The target is a peptidase MA-like domain-containing protein from Pseudothermotoga.

Target sequence: MSELVKLGDVSVALLFKIEKVAEFIKVPAEFDVIIYESENLAEFHQLSNRPYHVAAVYKNGMIITQPFYILKQKGLLEEVLFHEILHSILKKNFQLPAWIEEGFILFITGADFDELRGFHRDYFLRFIRRVRYEEIPDLLDCYRIDSSMECDNGR

Starting nanobody, numbered sequentially: QVQLQESGGGLVQAGGSLRLSCTASGRTSGFRARGWFRQAPGKEREFVATVHLIFGSTDYADSVKGRFTISRDNAKNTVYLQMNSLKPEDTAVYYCAASKFAFLDFPDGEAYWGQGTQVTVSS

All structures and binding changes here are computed predictions, not measurements.

## F101M and P107L

In the binder's CDR3, F101 rests against target K17, K20, V21, F82 and I108, and P107 against target F16. The double mutant looks like a large step backward in predicted binding, so the starting design remains the template. The variant cannot be placed reliably. Losing the broad aromatic contact may be responsible, but neither substitution is tested alone.

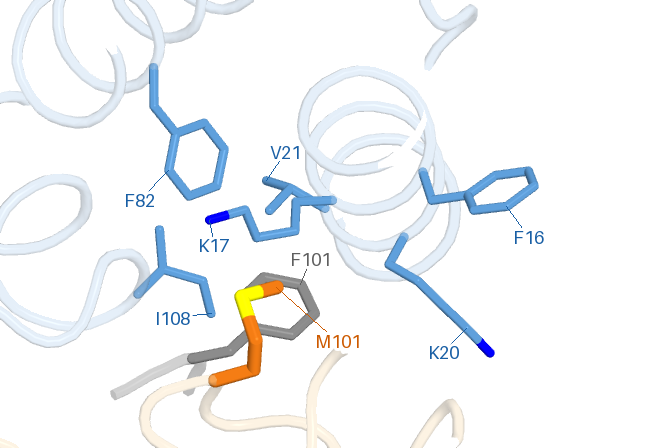
F101M, with the old side chain gray, the new one orange, and target residues including K17, K20, V21 and F82 blue. Only one of the repeated predictions is pictured each time, with dashes for its possible hydrogen bonds; the text counts only contacts that most of the models share.

## S29G

S29 in CDR1 hydrogen-bonds to target D112. The predicted effect of S29G on binding is about neutral, and the template stays. Glycine only grazes D112, suggesting that the hydrogen bond contributes little.

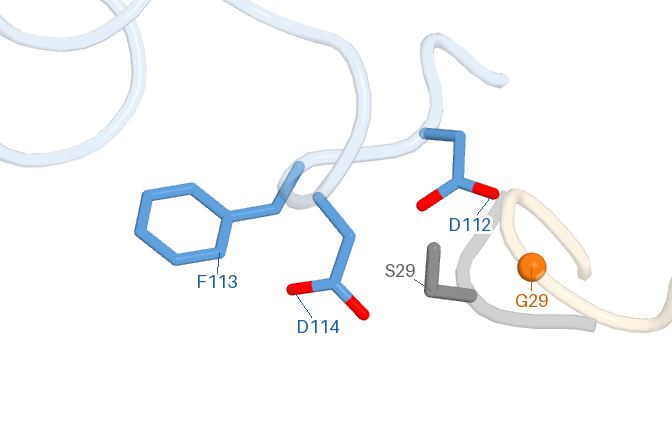
S29G beside target D112, F113 and D114.

## K100H and F103Y

In CDR3, K100 lies against target G110 and shares a backbone hydrogen bond with it, while F103 contacts target K20, V21, F24, I108 and Y133. Grafting K100H and F103Y onto the template greatly loosens its predicted grip, and both are dropped. No dependable pose emerges. A tyrosine hydroxyl may suit this largely nonpolar patch poorly, though the histidine could also be responsible.

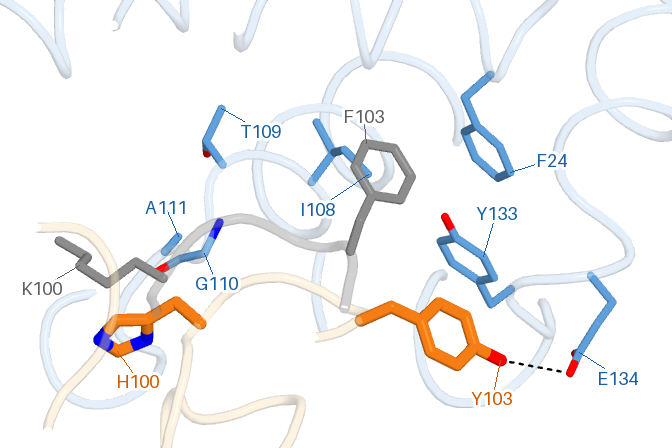
F103Y and K100H with target F24, I108, G110 and Y133.

## G30S and F55Y

G30 in CDR1 skims target G110, A111 and D112, and F55 in CDR2 leans on target F107, R132 and Y133. The G30S/F55Y form is predicted to grip far less tightly and is set aside. Its placement is too uncertain for contacts to explain the loss.

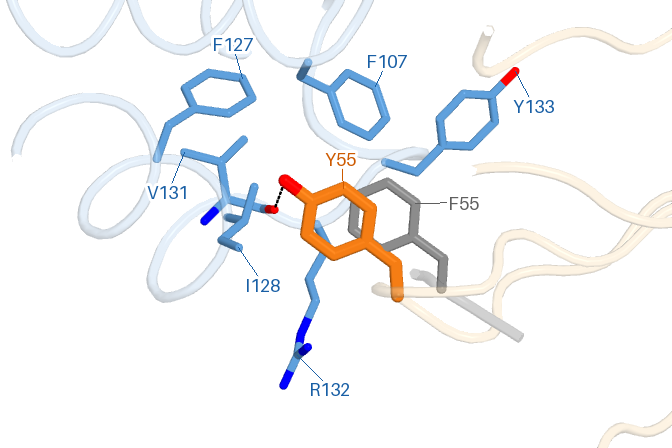
F55Y near target F107, I128, R132 and Y133.

## A102N and F103Y

A102 in CDR3 touches target F107 and I108, with a backbone hydrogen bond to the latter. Its neighbor F103 covers the patch around target V21 and F24. Put simply, this pair makes the modelled binder stick far less tightly, and it is not kept. Again there is no trustworthy pose. F103Y is common to two large losses, which casts suspicion on it without isolating it.

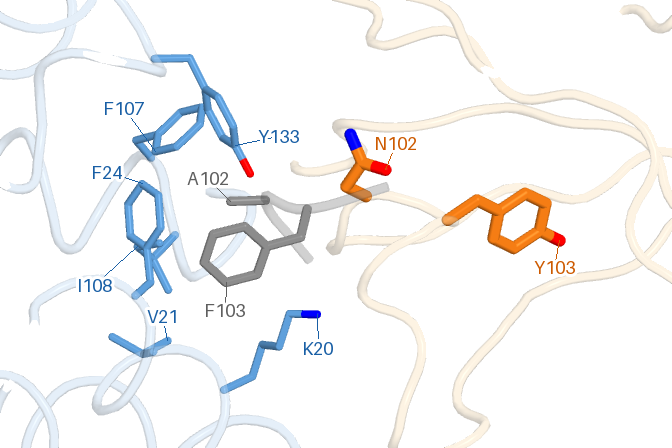
F103Y and A102N, overlaid on the template's pose, with target V21, F24, F107 and I108.

## A102P

Binder A102 offers a methyl group to target F107 and I108, alongside its backbone bond to I108. Variant A102P shows a gain in predicted affinity and becomes the template. Proline keeps both packing contacts but loses the hydrogen bond. Its nonpolar ring probably suits these hydrophobic neighbors and may stiffen CDR3 in a useful shape.

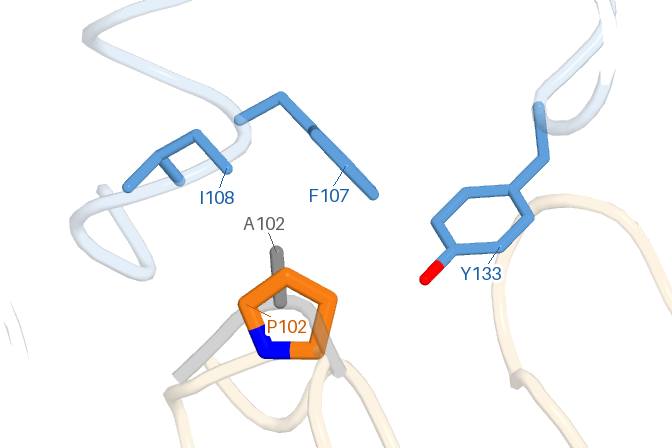
A102P with target F107, I108 and Y133.

## S57K and F101D

S57 in CDR2 brushes target Y133, while binder F101 sits against target K17, K20, V21 and F82. This mutant looks like a major setback for predicted binding and is discarded. It has no reliable pose. Despite the nearby lysines, aspartate probably cannot replace a ring that packs against nonpolar atoms, although S57K may contribute too.

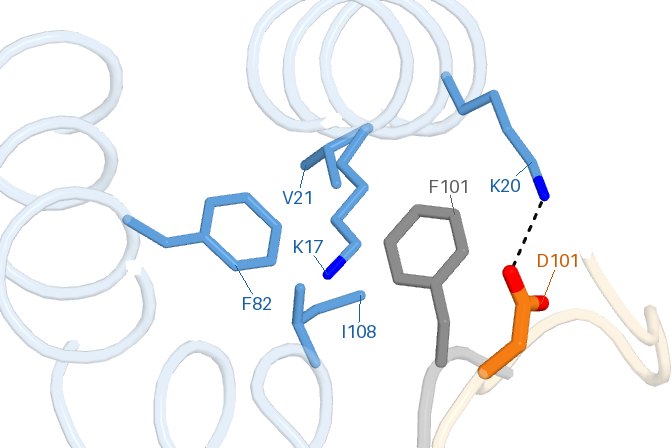
F101D among target K17, K20, V21, F82 and I108.

## G30S and H52L

Binder G30 lightly touches target G110 and A111, and H52 in CDR2 now rests on target Y133. The computed effect on binding is favorable, and both substitutions enter the template. S30 hydrogen-bonds to the target G110 backbone, L52 keeps the Y133 contact, and the binder's P102 backbone gains a hydrogen bond to Y133. The added bonds or leucine's nonpolar surface could explain the gain. With S30 acceptable here, F55Y becomes the likelier cause of the earlier G30S/F55Y loss.

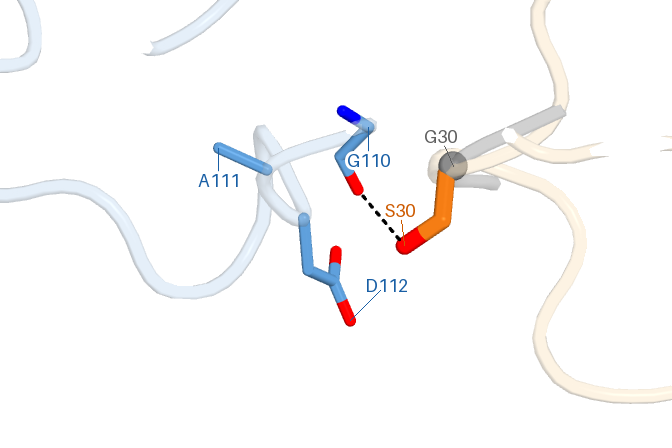
G30S beside target G110, A111 and D112.

## F55R and F103P

Binder F55 contacts target F107, R132 and Y133, and binder F103 contacts target K20, V21, F24 and I108. Adding F55R and F103P loosens the predicted grip, so the template stands. R55 forms hydrogen bonds with the backbone of target R129 and Y133, but sits near the positive R132. P103 gives up the old packing, and binder P102 loses its bond to Y133. Lost packing and charge repulsion plausibly outweigh the new bonds.

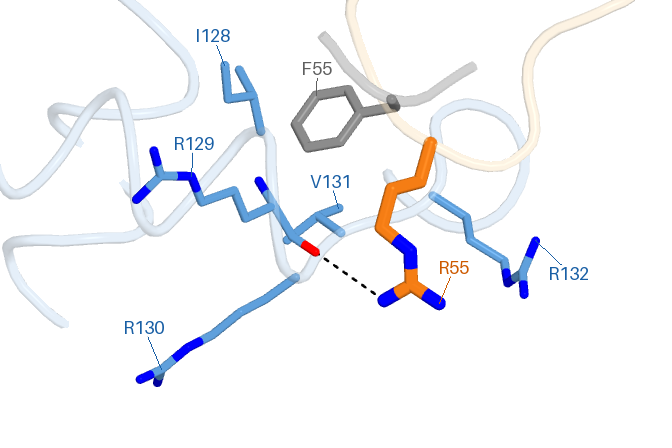
F55R with target R129 and R132, the template overlaid on the variant's pose.

## F103Q

Binder F103 packs against target K20, V21, F24 and I108. The F103Q form is expected to hold the target less tightly and is not retained. Glutamine hydrogen-bonds to target Y133 but abandons those contacts, suggesting that nonpolar packing matters more here than a polar bond.

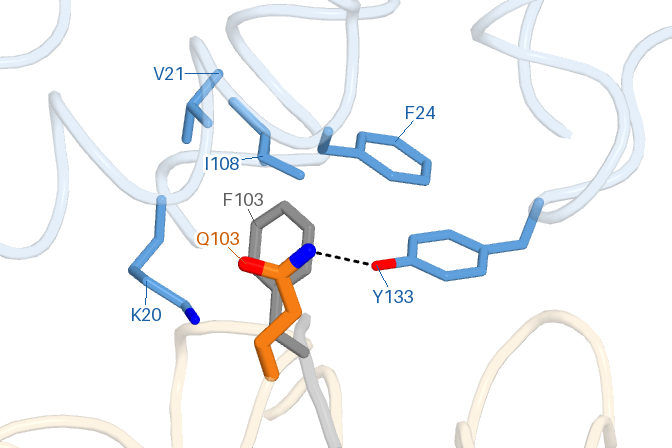
F103Q with target K20, V21, F24, I108 and Y133.

## S30F and F103L

Binder S30 bonds to the target G110 backbone, and F103 occupies the patch around target F24. With both substitutions, the binder is predicted to stick about as before, leaving the template unchanged. L103 preserves the phenylalanine's contacts and adds target Y133, so an aromatic ring seems dispensable. F30 trades its hydrogen bond for packing against target D112, and binder D105 loses a salt bridge to target K20. Opposing effects could be cancelling.

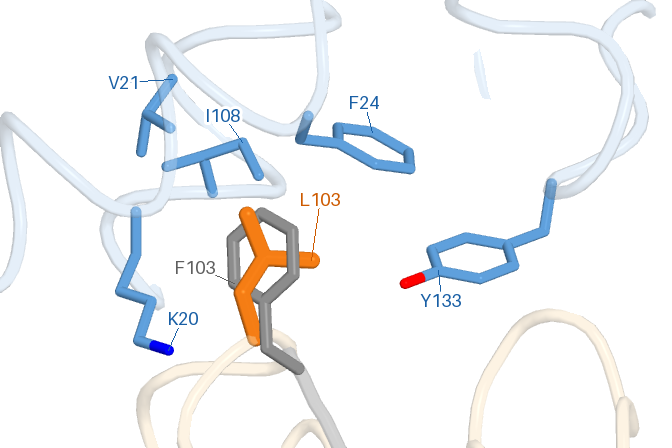
F103L with target K20, V21, F24, I108 and Y133.

## I54D and P102S

I54 in CDR2 touches target F107 and I128. Binder P102 meets target F107 and I108 and bonds to Y133. This variant shows a large loss in predicted affinity and is dropped. Both new residues keep their packing partners, and S102 bonds to the F107 backbone, but binder S30 and R32 lose bonds to target G110 and L106, respectively. Likely costs are a charge against hydrophobic side chains and a more flexible CDR3.

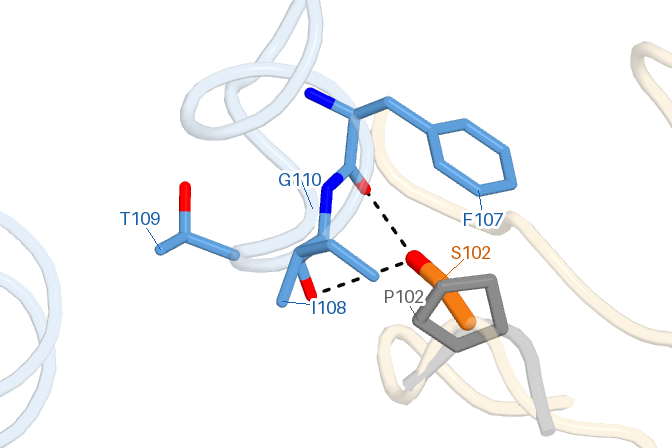
P102S beside target F107, I108, T109 and G110.

## S29G and F55I

Binder S29 hydrogen-bonds to target D112, and F55 lies across target F107, R132 and Y133. The mutant looks like an improvement in predicted binding and becomes the template. G29 makes only glancing contact, while I55 and neighboring I54 both press on target Y133. A compact, branched side chain may fit better there. S29G was neutral alone, which points toward F55I, though that comparison used an earlier template.

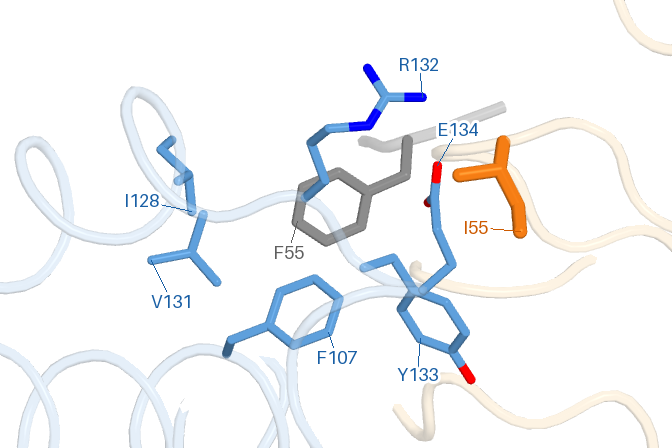
F55I near target F107, R132 and Y133.

## A33V and S57Y

Neither A33 in CDR1 nor S57 in CDR2 touches the target consistently. The predicted effect of substituting both is strongly detrimental, and neither change is kept. V33 still makes no lasting contact. Y57 reaches target Y133, while binder R32 and I54 lose their hold on target F107, so the extra bulk may displace useful contacts.

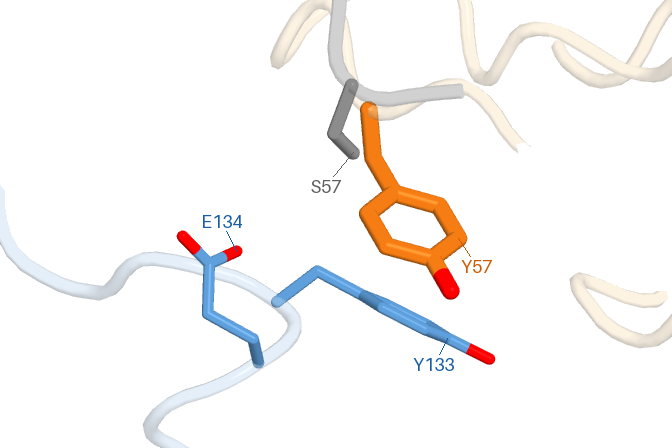
S57Y with target Y133 and E134, the template overlaid on the double mutant's pose.

## S57Y

Binder S57 has no persistent partner on the target. Grafting S57Y alone onto the template sharply loosens its predicted grip, and it is rejected. Y57 again meets target Y133, while binder I54 loses that contact and binder K100 loses its salt bridge to target E79. Tyrosine is thus sufficient for a large loss without A33V, perhaps by crowding Y133.

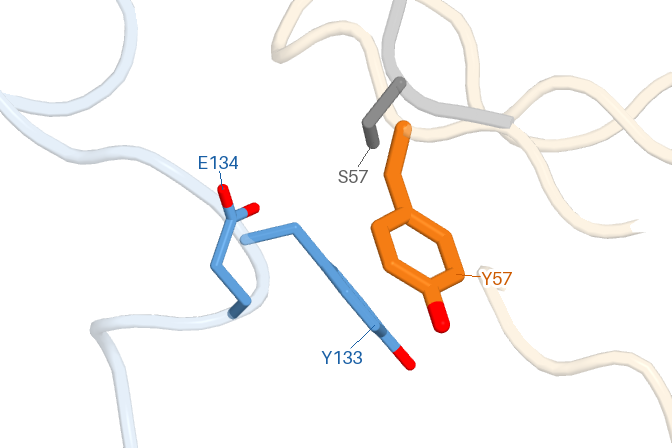
S57Y with target Y133 and E134, the template overlaid on the single mutant's pose.

## Final design

The best design carries S29G, G30S, H52L, F55I and A102P. Its interface is modelled with confidence, and its predicted binding is far better than the starting nanobody's.

Final sequence: QVQLQESGGGLVQAGGSLRLSCTASGRTGSFRARGWFRQAPGKEREFVATVLLIIGSTDYADSVKGRFTISRDNAKNTVYLQMNSLKPEDTAVYYCAASKFPFLDFPDGEAYWGQGTQVTVSS

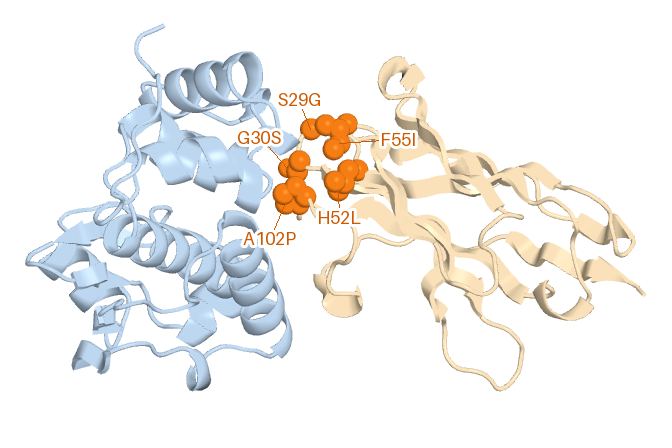
The final complex, with the target pale blue, the binder pale orange and the substituted side chains as orange spheres.

The predictions favor a hydrophobic CDR3 core: phenylalanine at 101 against target V21 and F82, proline at 102 against target F107 and I108, and phenylalanine or possibly leucine at 103 against target F24. In CDR2, they favor aliphatic residues at 52, 54 and 55 around target Y133, with 57 kept small. At the polar rim, binder S30 and R32 bond to the target backbone, while binder R27, K100, D105 and E110 pair with target E115, E79, K20 and K17, respectively, although these salt bridges are not tested individually.

The predictions most clearly disfavor glutamine at 103 and tyrosine at 57. Paired substitutions also caution against replacing F101, placing polar residues at 102, using tyrosine or proline at 103, and introducing charge at 54 or 55 or tyrosine at 55.